The target was L-dopachrome isomerase from Aphidomorpha.

Target sequence: MPILQIDSNLSKSNVPKDFRVKTCELMADIFKSPINFCVVHMNMEQDMYWYGLVSPCILGTLKIIDSSGIISPKQNIGHAEILVKHISDNLKIPNNNISISFVEQDAENVTIFNTTVSNFLQNKNSILQ

Starting antibody Fv, with heavy (H:) and light (L:) chains each numbered sequentially: VH: QVQLQESGPGLVKPSETLSLTCTVSGFIEEYPRDHWVRQAPGKGLEWLGVIYSDESTDYNTPFTSRLTISVDTSKNQFSLKLSSVTAADTAVYYCAREFAYYLAHWGQGTLVTVSS VL: EIVLTQSPDFQSVTPKEKVTITCRASQSISRSLHWYQQKPDQSPKLLIKHASRLASGIPSRFSGSGSGTDFTLTINSLEAEDAATYYCQQSLSSLWTFGQGTKLEIK

This is the structural model for those sequences.
């Protein structure tokens, strides 16, 4: 269940209307997730300062439950290449002004519907089928 | 599941306008990106252009003066018009829908022949 | 314009062989390269997305690699049904381009 929060001092008007959908599509591909479990949270017009930068910047937090073993030091290089380019091109922010933290979550600590992701996955074959 | 179907005349006279419509059915996307691609007989794929959900377009450079891509959201359709056609415009024309920067869904294609 | 040059243009191949097709970009395109298969009288079908990621429903004998300017499509053990034309496509620019195609035929 990938959740990307984008914090930026960029104006809301500079975000293309389809950016959130395209970001979800890309996250579904990269992290092998059903697209309906992908979430993009845009937090624009924030009071941010990155030392030495005069242009808008982005701090991203990607929260993910890695049930498929897709988060690793080596694989994250490829993920970064795809994600940073996507954000840079669409928001017109240089790569140097973008930083994304990959944060693994435990399925026991994330809710889905009225339960935890861990409980949902354990019970889907016995309850939801 | 998204399905695309091209429709329009299979024969167009030289100097006239080629006009095709793509009808999209199945899942309704809020912010689609829809493309036209063509293939001359025995030749490779040629990207023509894209229309975005805000109705802006990008066209392949050789076609910027002759190509118009438009959308009718009320009918779930998007269209191609190529003006001043010649025999070089004879091709199979495909409509396609983008997912994550690639063409995930293609129509079956329709042959358009430019002949007097 | 970003030009994609495929090699070879044509190859006659024997079943069970390993086949390698290359795509070279005129400038760096990072991982913004995708591969399609087109069988005679059919629409193109996506094989590989983002240089190396296998599309849904595609057999594992297909793989892709590369980043930057040099990309490779590999068919590890050719099947007769793999006789087709293969195209690379870049999406780095908003103006997309296809390679000229590589036709594979079975001996």
């Amino acid at each position: 269940m990938p959740i990307l929060q984008i914090d930026s001092n960029l104006s809301k008007s500079n975000v293309p209307k389809d950016f959130r959908v395209k970001t979800c599509e890309l996250m579904a591909d990269i992290f092998k997730s059903p697209i309906n479990f992908c979430v993009v949270h845009m937090n624009m017009e924030q009071d941010m300062y990155w030392y030495g930068l005069v242009s808008p910047c982005i701090l991203g937090t990607l929260k993910i439950i890695d049930s498929s073993g897709i988060i690793s030091p080596k694989q994250n290089i490829g993920h970064a290449e795809i994600l940073v380019k996507h954000i840079s091109d669409n928001l017109k922010i240089p790569n140097n002004n973008i930083s994304i933290s990959f944060v693994e979550q435990d399925a026991e600590n994330v809710t889905i519907f009225n339960t935890t992701v861990s409980n949902f996955l354990q019970n889907k074959n016995s309850i939801l089928q | 599941q998204v399905q695309l179907q091209e429709s329009g005349p299979g024969l167009v006279k030289p100097s006239e306008t080629l006009s095709l419509t793509c009808t999209v059915s199945g899942f309704i996307e809020e912010y689609p990106r829809d493309h036209w691609v063509r293939q001359a007989p025995g030749k490779g794929l040629e990207w023509l252009g894209v229309i975005y959900s805000d109705e802006s377009t990008d066209y392949n450079t050789p076609f910027t003066s002759r190509l118009t891509i438009s959308v009718d959201t009320s009918k779930n359709q998007f269209s191609l018009k190529l003006s001043s056609v010649t025999a070089a415009d004879t091709a199979v024309y495909y409509c396609a829908r983008e997912f994550a920067y690639y063409l995930a869904h293609w129509g079956q294609g329709t042959l358009v022949t430019v002949s007097s | 314009e970003i030009v994609l040059t495929q090699s070879p243009d044509f190859q006659s191949v024997t079943p069970k062989e390993k086949v390698t097709i290359t795509c070279r970009a005129s400038q760096s395109i990072s991982r913004s390269l995708h591969w399609y298969q087109q069988k005679p009288d059919q629409s193109p079908k996506l094989l590989i997305k983002h240089a190396s990621r296998l599309a849904s429903g595609i057999p594992s004998r297909f793989s892709g690699s590369g980043s930057g300017t040099d990309f490779t499509l590999t068919i590890n053990s050719l099947e007769a049904e793999d006789a087709a034309t293969y195209y690379c496509q870049q999406s780095l620019s908003s103006l997309w381009t296809f390679g000229q195609g590589t036709k594979l035929e079975i001996k």

All structures and outcomes were computed, not measured, with each effect judged by comparing predicted interfaces.

## Design 1: H:Y102A

The starting Fv served as the reference, the best design so far. In its CDR-H3, H:Y102 lay against target D29 and hydrogen-bonded to it. For H:Y102A, the prediction was probably no real difference in affinity.

Alanine made no lasting contact, but H:A100 shifted from target E25 to D29, and L:R53 bonded to the D29 backbone. These neighbours may have compensated for the missing tyrosine. The edit was not kept.

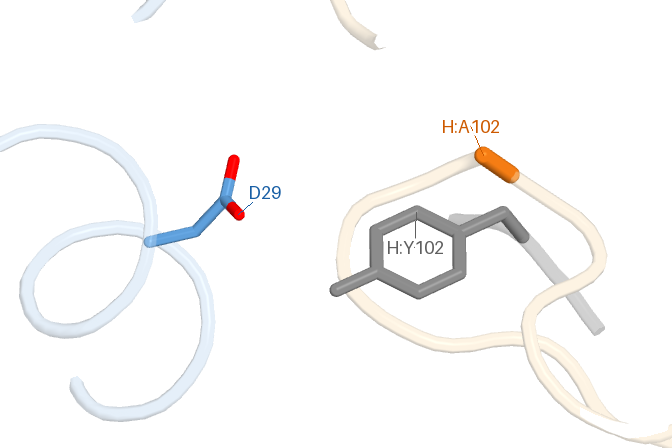
H:Y102A beside target D29, with the old side chain in gray, the new one in orange and the target in blue. In every panel, a dashed line is a polar contact in that particular model; the text goes by what most predictions agree on, which may be fewer bonds.

## Design 2: H:Y102N

H:Y102N replaced the same tyrosine at target D29 with a small amide. Relative to the reference, the edit was predicted to be neutral for binding, and it was set aside.

Asparagine preserved the hydrogen bond but not the ring's packing. Since alanine had done as well with neither, this position seemed to contribute little.

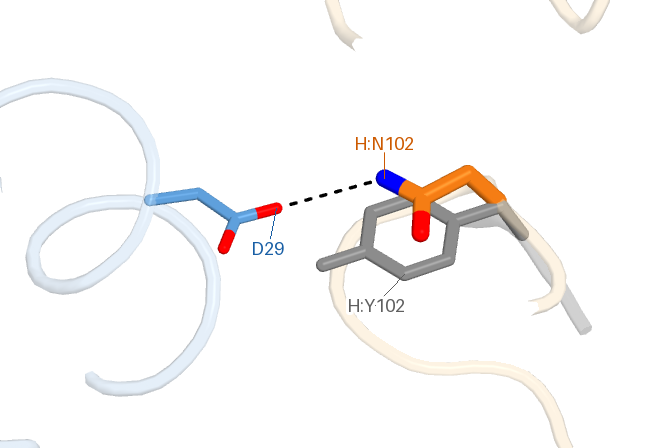
H:Y102N beside target D29.

## Design 3: H:R33E

H:R33E reversed a charge in CDR-H1, where arginine formed a salt bridge with target D18 while resting against the positively charged K22. Predicted binding resembled that of the reference, which stayed in place.

Glutamate mirrored the arrangement, bridging to target K22 while sitting near the negatively charged D18. Each residue thus met both attraction and repulsion, which plausibly made the exchange an even one.

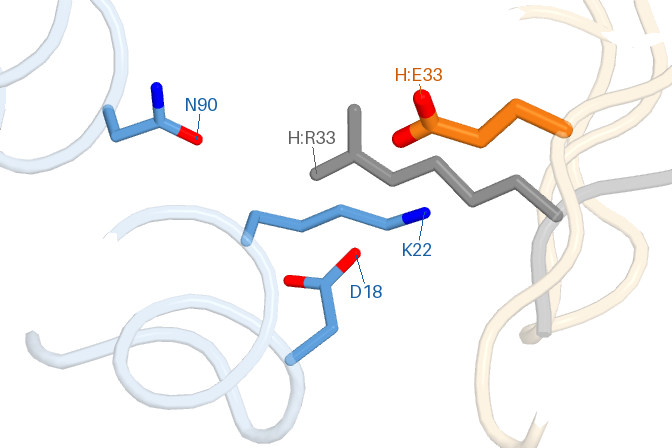
H:R33E with target D18, K22 and N90.

## Design 4: H:F99G

H:F99G removed a CDR-H3 ring that leaned on target E25 and I35. This binder was predicted to underperform the reference and was dropped.

The glycine backbone bonded to target K22, but hydrogen bonds from H:A100 to target E25 and from L:H50 to target D29 disappeared. Lost packing and a more flexible loop probably outweighed the new bond.

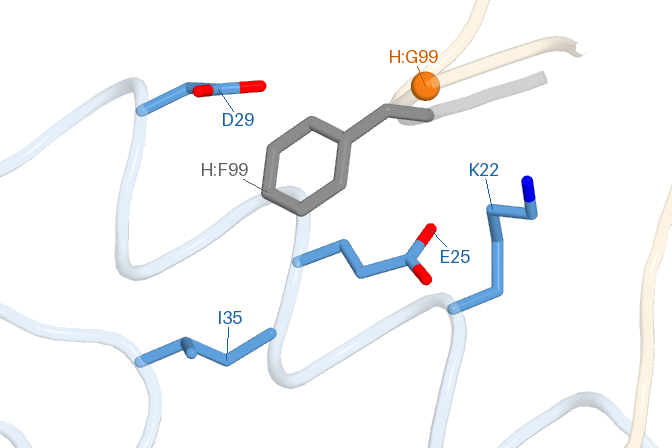
H:F99G among target K22, E25, D29 and I35.

## Design 5: H:Y101S

H:Y101S shortened a CDR-H3 tyrosine that rested on target H86 and hydrogen-bonded to H86 and N90. After this edit, the binder was predicted to hold the target far more loosely than the reference did, and it was discarded.

No reliable bound arrangement emerged, so new contacts could not be read. Serine retained a hydroxyl, but presumably held it too close to the backbone to reach the same partners.

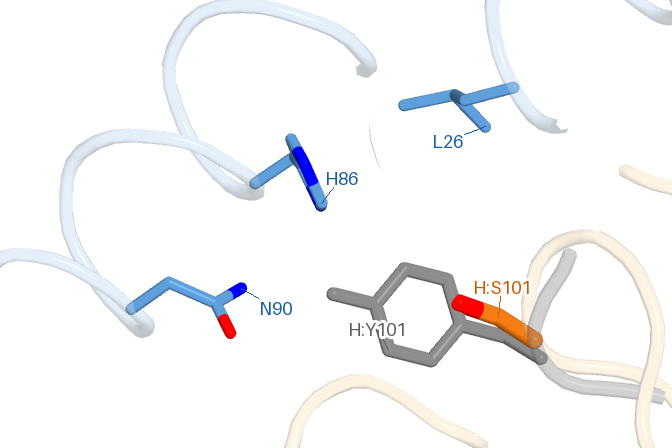
H:Y101S with target L26, H86 and N90.

## Design 6: L:S30H

L:S30H enlarged a CDR-L1 serine that only grazed target E81. The computed result pointed to a probable loss in affinity against the reference, so serine stayed.

Histidine found no stable partner on the target, and nothing else changed at the interface. The contacts did not explain the loss.

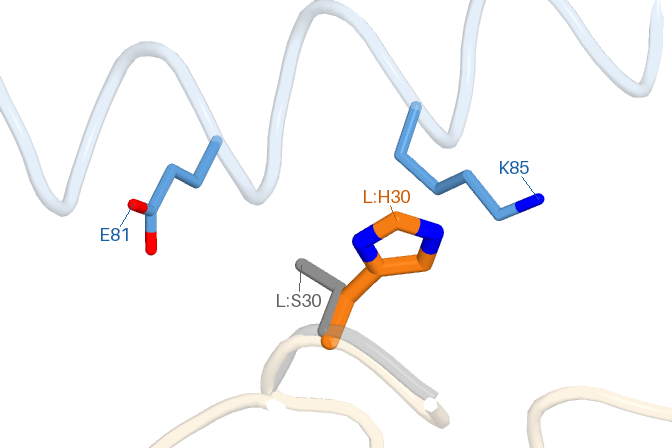
L:S30H near target E81 and K85.

## Design 7: H:Y101F

H:Y101F removed only the hydroxyl from the tyrosine that bonded to target H86 and N90. Relative to the reference, the edit was predicted to be strongly detrimental to binding, and it was rejected.

Phenylalanine still lay against target H86, but the hydrogen bonds were gone. H:R33 picked up a bond to target N90, while L:H50 lost its bond to D29. Taken with the serine variant, this suggested that the site needed a hydroxyl held out at the end of a ring.

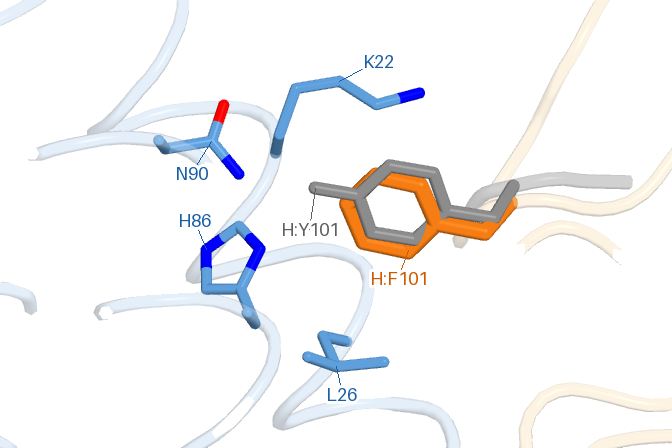
H:Y101F among target K22, L26, H86 and N90.

## Design 8: L:K49F

L:K49F replaced a framework lysine that lay along target D29 and formed a salt bridge with it. Modelled binding was similar to that of the reference, and the edit was not carried forward.

Phenylalanine stayed in contact with target D29, while L:H50 lost its hydrogen bond there and gained contact with target L26. Either the added packing offset the lost polar interactions, or these were worth little, as is common when water competes for them.

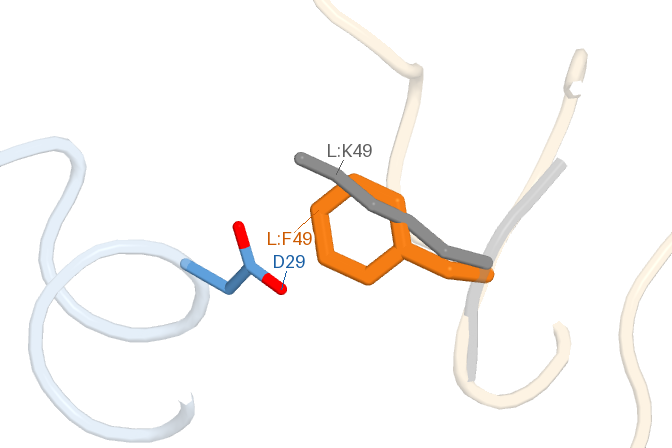
L:K49F beside target D29.

## Design 9: H:F99H

H:F99H put a more polar ring in place of the phenylalanine touching target E25 and I35. The binder was predicted to match the reference, which was retained.

Histidine kept the contact with target E25 but not I35. The hydrogen bonds of H:A100 and L:H50 vanished, as they had with glycine, so their loss alone was unlikely to explain that earlier result. A flat ring against E25 seemed to matter more.

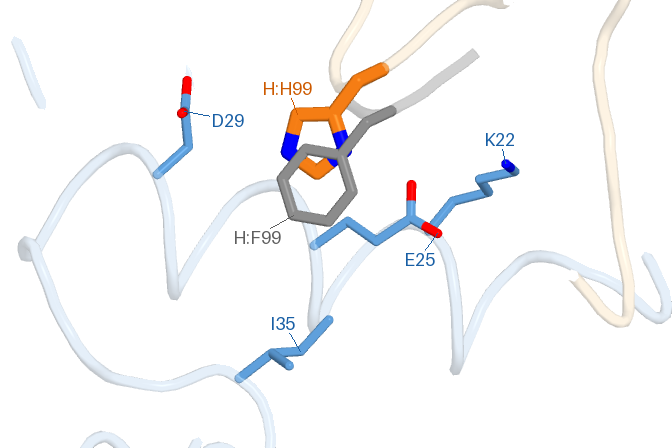
H:F99H among target K22, E25, D29 and I35.

## Design 10: H:R33Q

H:R33Q neutralized the arginine that paired with target D18 and rested against K22. The edited binder was expected to grip the target more loosely than the reference, and it was dropped.

Glutamine only brushed those residues. Elsewhere, H:Y101 gained contact with target K22, and L:H50 lost its bond to D29. Arginine and glutamate had each found an oppositely charged partner, so the likely shortcoming of glutamine was its inability to form a salt bridge.

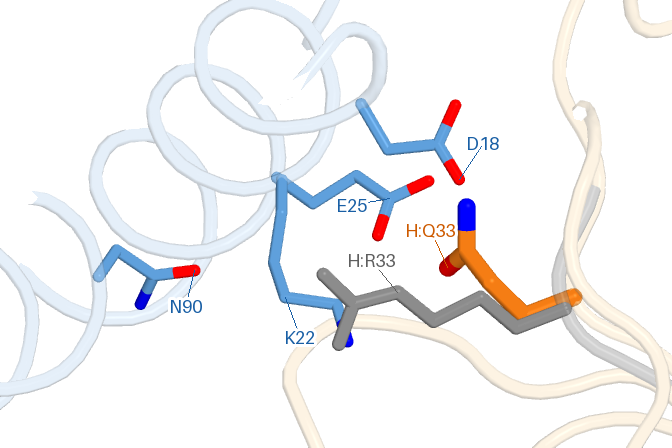
H:R33Q with target D18, K22, E25 and N90.

## Design 11: L:R53M

L:R53M changed a CDR-L2 arginine that touched target I30 and hydrogen-bonded to the I30 backbone and to H79. The prediction was a probable gain in affinity, and this design became the reference.

Methionine gave up those bonds and settled against target D29 and I30, while H:Y101 added contact with target K22. A flexible, nonpolar side chain probably suited the surface around I30, and it may also have avoided the cost of stripping water from a charged group.

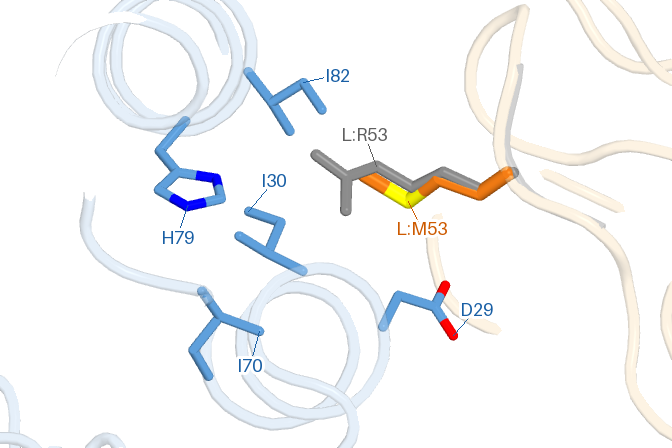
L:R53M among target D29, I30, I70, H79 and I82.

## Design 12: H:F99L

With L:R53M in place, H:F99L exchanged the ring at target E25 and I35 for a branched aliphatic side chain. The edit was computed to be detrimental to binding relative to the reference, and it was not kept.

Leucine touched only target E25. H:A100 moved from E25 to D29, and H:E98 lost its salt bridge to target K22, although H:Y31 gained a backbone hydrogen bond there. Because histidine had been tolerated where leucine and glycine were not, ring shape appeared more important than hydrophobicity.

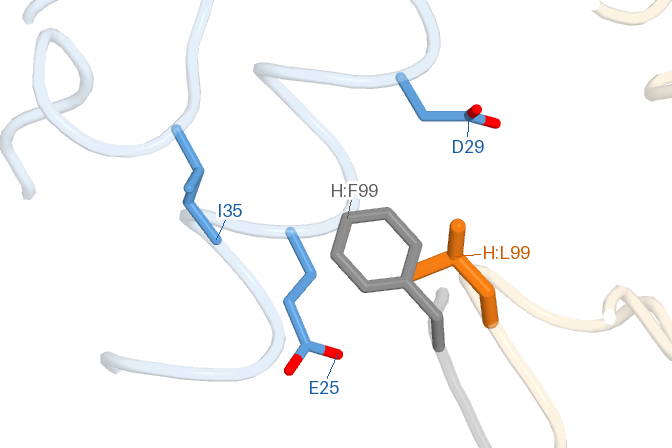
H:F99L with target E25, D29 and I35.

## Design 13: H:Y101A

H:Y101A cut back the tyrosine that now nestled against target K22, L26 and H86 while bonding to H86 and N90. Predicted binding trailed far behind that of the reference, so tyrosine stayed.

Alanine had no persistent contact with the target. H:E98 again lost its salt bridge to target K22, and H:Y31 again gained a backbone bond. Removing both the ring and the hydroxyl probably deprived the loop of its anchor.

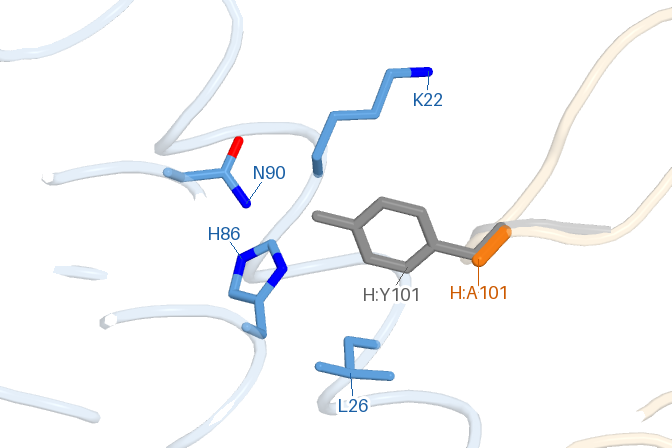
H:Y101A among target K22, L26, H86 and N90.

## Design 14: H:A100R

H:A100R placed a long, charged side chain in CDR-H3, where alanine sat against target E25 and L26 and made a backbone hydrogen bond to E25. This binder was predicted to underperform the reference by a wide margin and was discarded.

The modelled complex was too uncertain for contacts to be assigned. Although the acidic target residues E25 and D29 lay nearby, arginine probably lacked room where the loop approached the helix so closely.

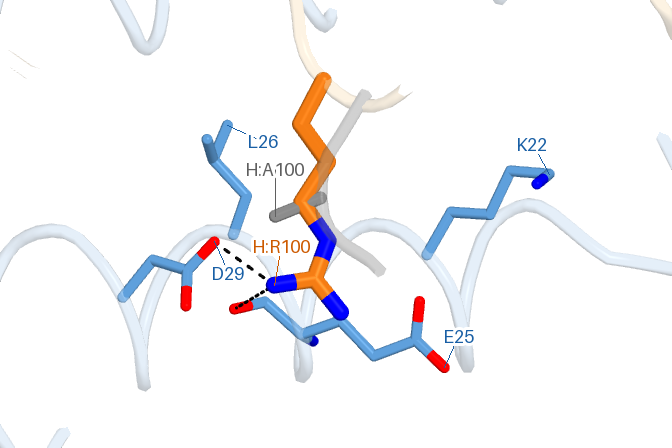
H:A100R with target K22, E25, L26 and D29.

## Design 15: L:L92S

L:L92S put a small polar residue in place of a CDR-L3 leucine that leaned on target K85. After the edit, the binder was predicted to hold the target more tightly than the reference did, and the edit was kept.

Serine hydrogen-bonded to target K85 through both its backbone and its side chain. The charged tip of a lysine readily donates hydrogen bonds, so oxygen acceptors probably served it better than a hydrocarbon surface.

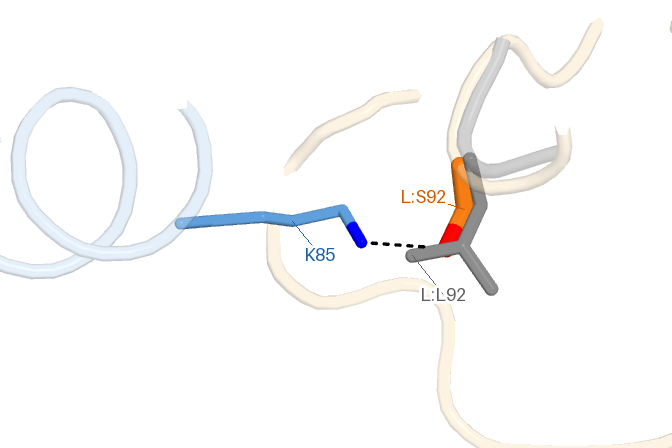
L:L92S beside target K85.

## What the predictions favored

The best design overall was design 15, which carried L:R53M and L:L92S and was predicted to bind far better than the starting Fv.

Final sequence: VH: QVQLQESGPGLVKPSETLSLTCTVSGFIEEYPRDHWVRQAPGKGLEWLGVIYSDESTDYNTPFTSRLTISVDTSKNQFSLKLSSVTAADTAVYYCAREFAYYLAHWGQGTLVTVSS VL: EIVLTQSPDFQSVTPKEKVTITCRASQSISRSLHWYQQKPDQSPKLLIKHASMLASGIPSRFSGSGSGTDFTLTINSLEAEDAATYYCQQSSSSLWTFGQGTKLEIK

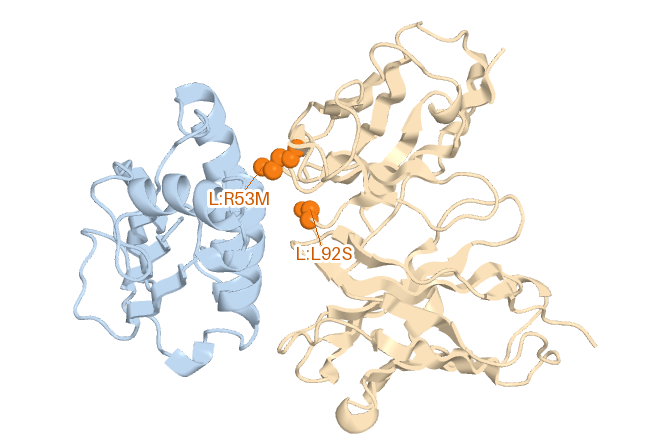
The whole final complex, with the target in pale blue, the binder in pale orange and the side chains that differ from the start as orange spheres.

The predictions favored an interface anchored by CDR-H3. H:Y101 appeared to need both its ring and its hydroxyl to engage target H86 and N90. Beside it, the small H:A100 fitted against target E25 and L26, and H:99 did best with an aromatic ring, either phenylalanine or histidine. In CDR-H1, H:33 accepted either charge, pairing with target D18 or K22.

On the light chain, the predictions preferred nonpolar methionine at L:53, against target D29 and I30, and hydrogen-bonding serine at L:92, facing target K85. H:102 and L:49 tolerated the replacements tried, despite their polar contacts with target D29.

The changes to avoid, by these predictions, were losing the ring or hydroxyl of H:Y101, putting bulky arginine at H:100, removing the ring at H:99, neutralizing H:33 with glutamine, and enlarging L:S30 to histidine.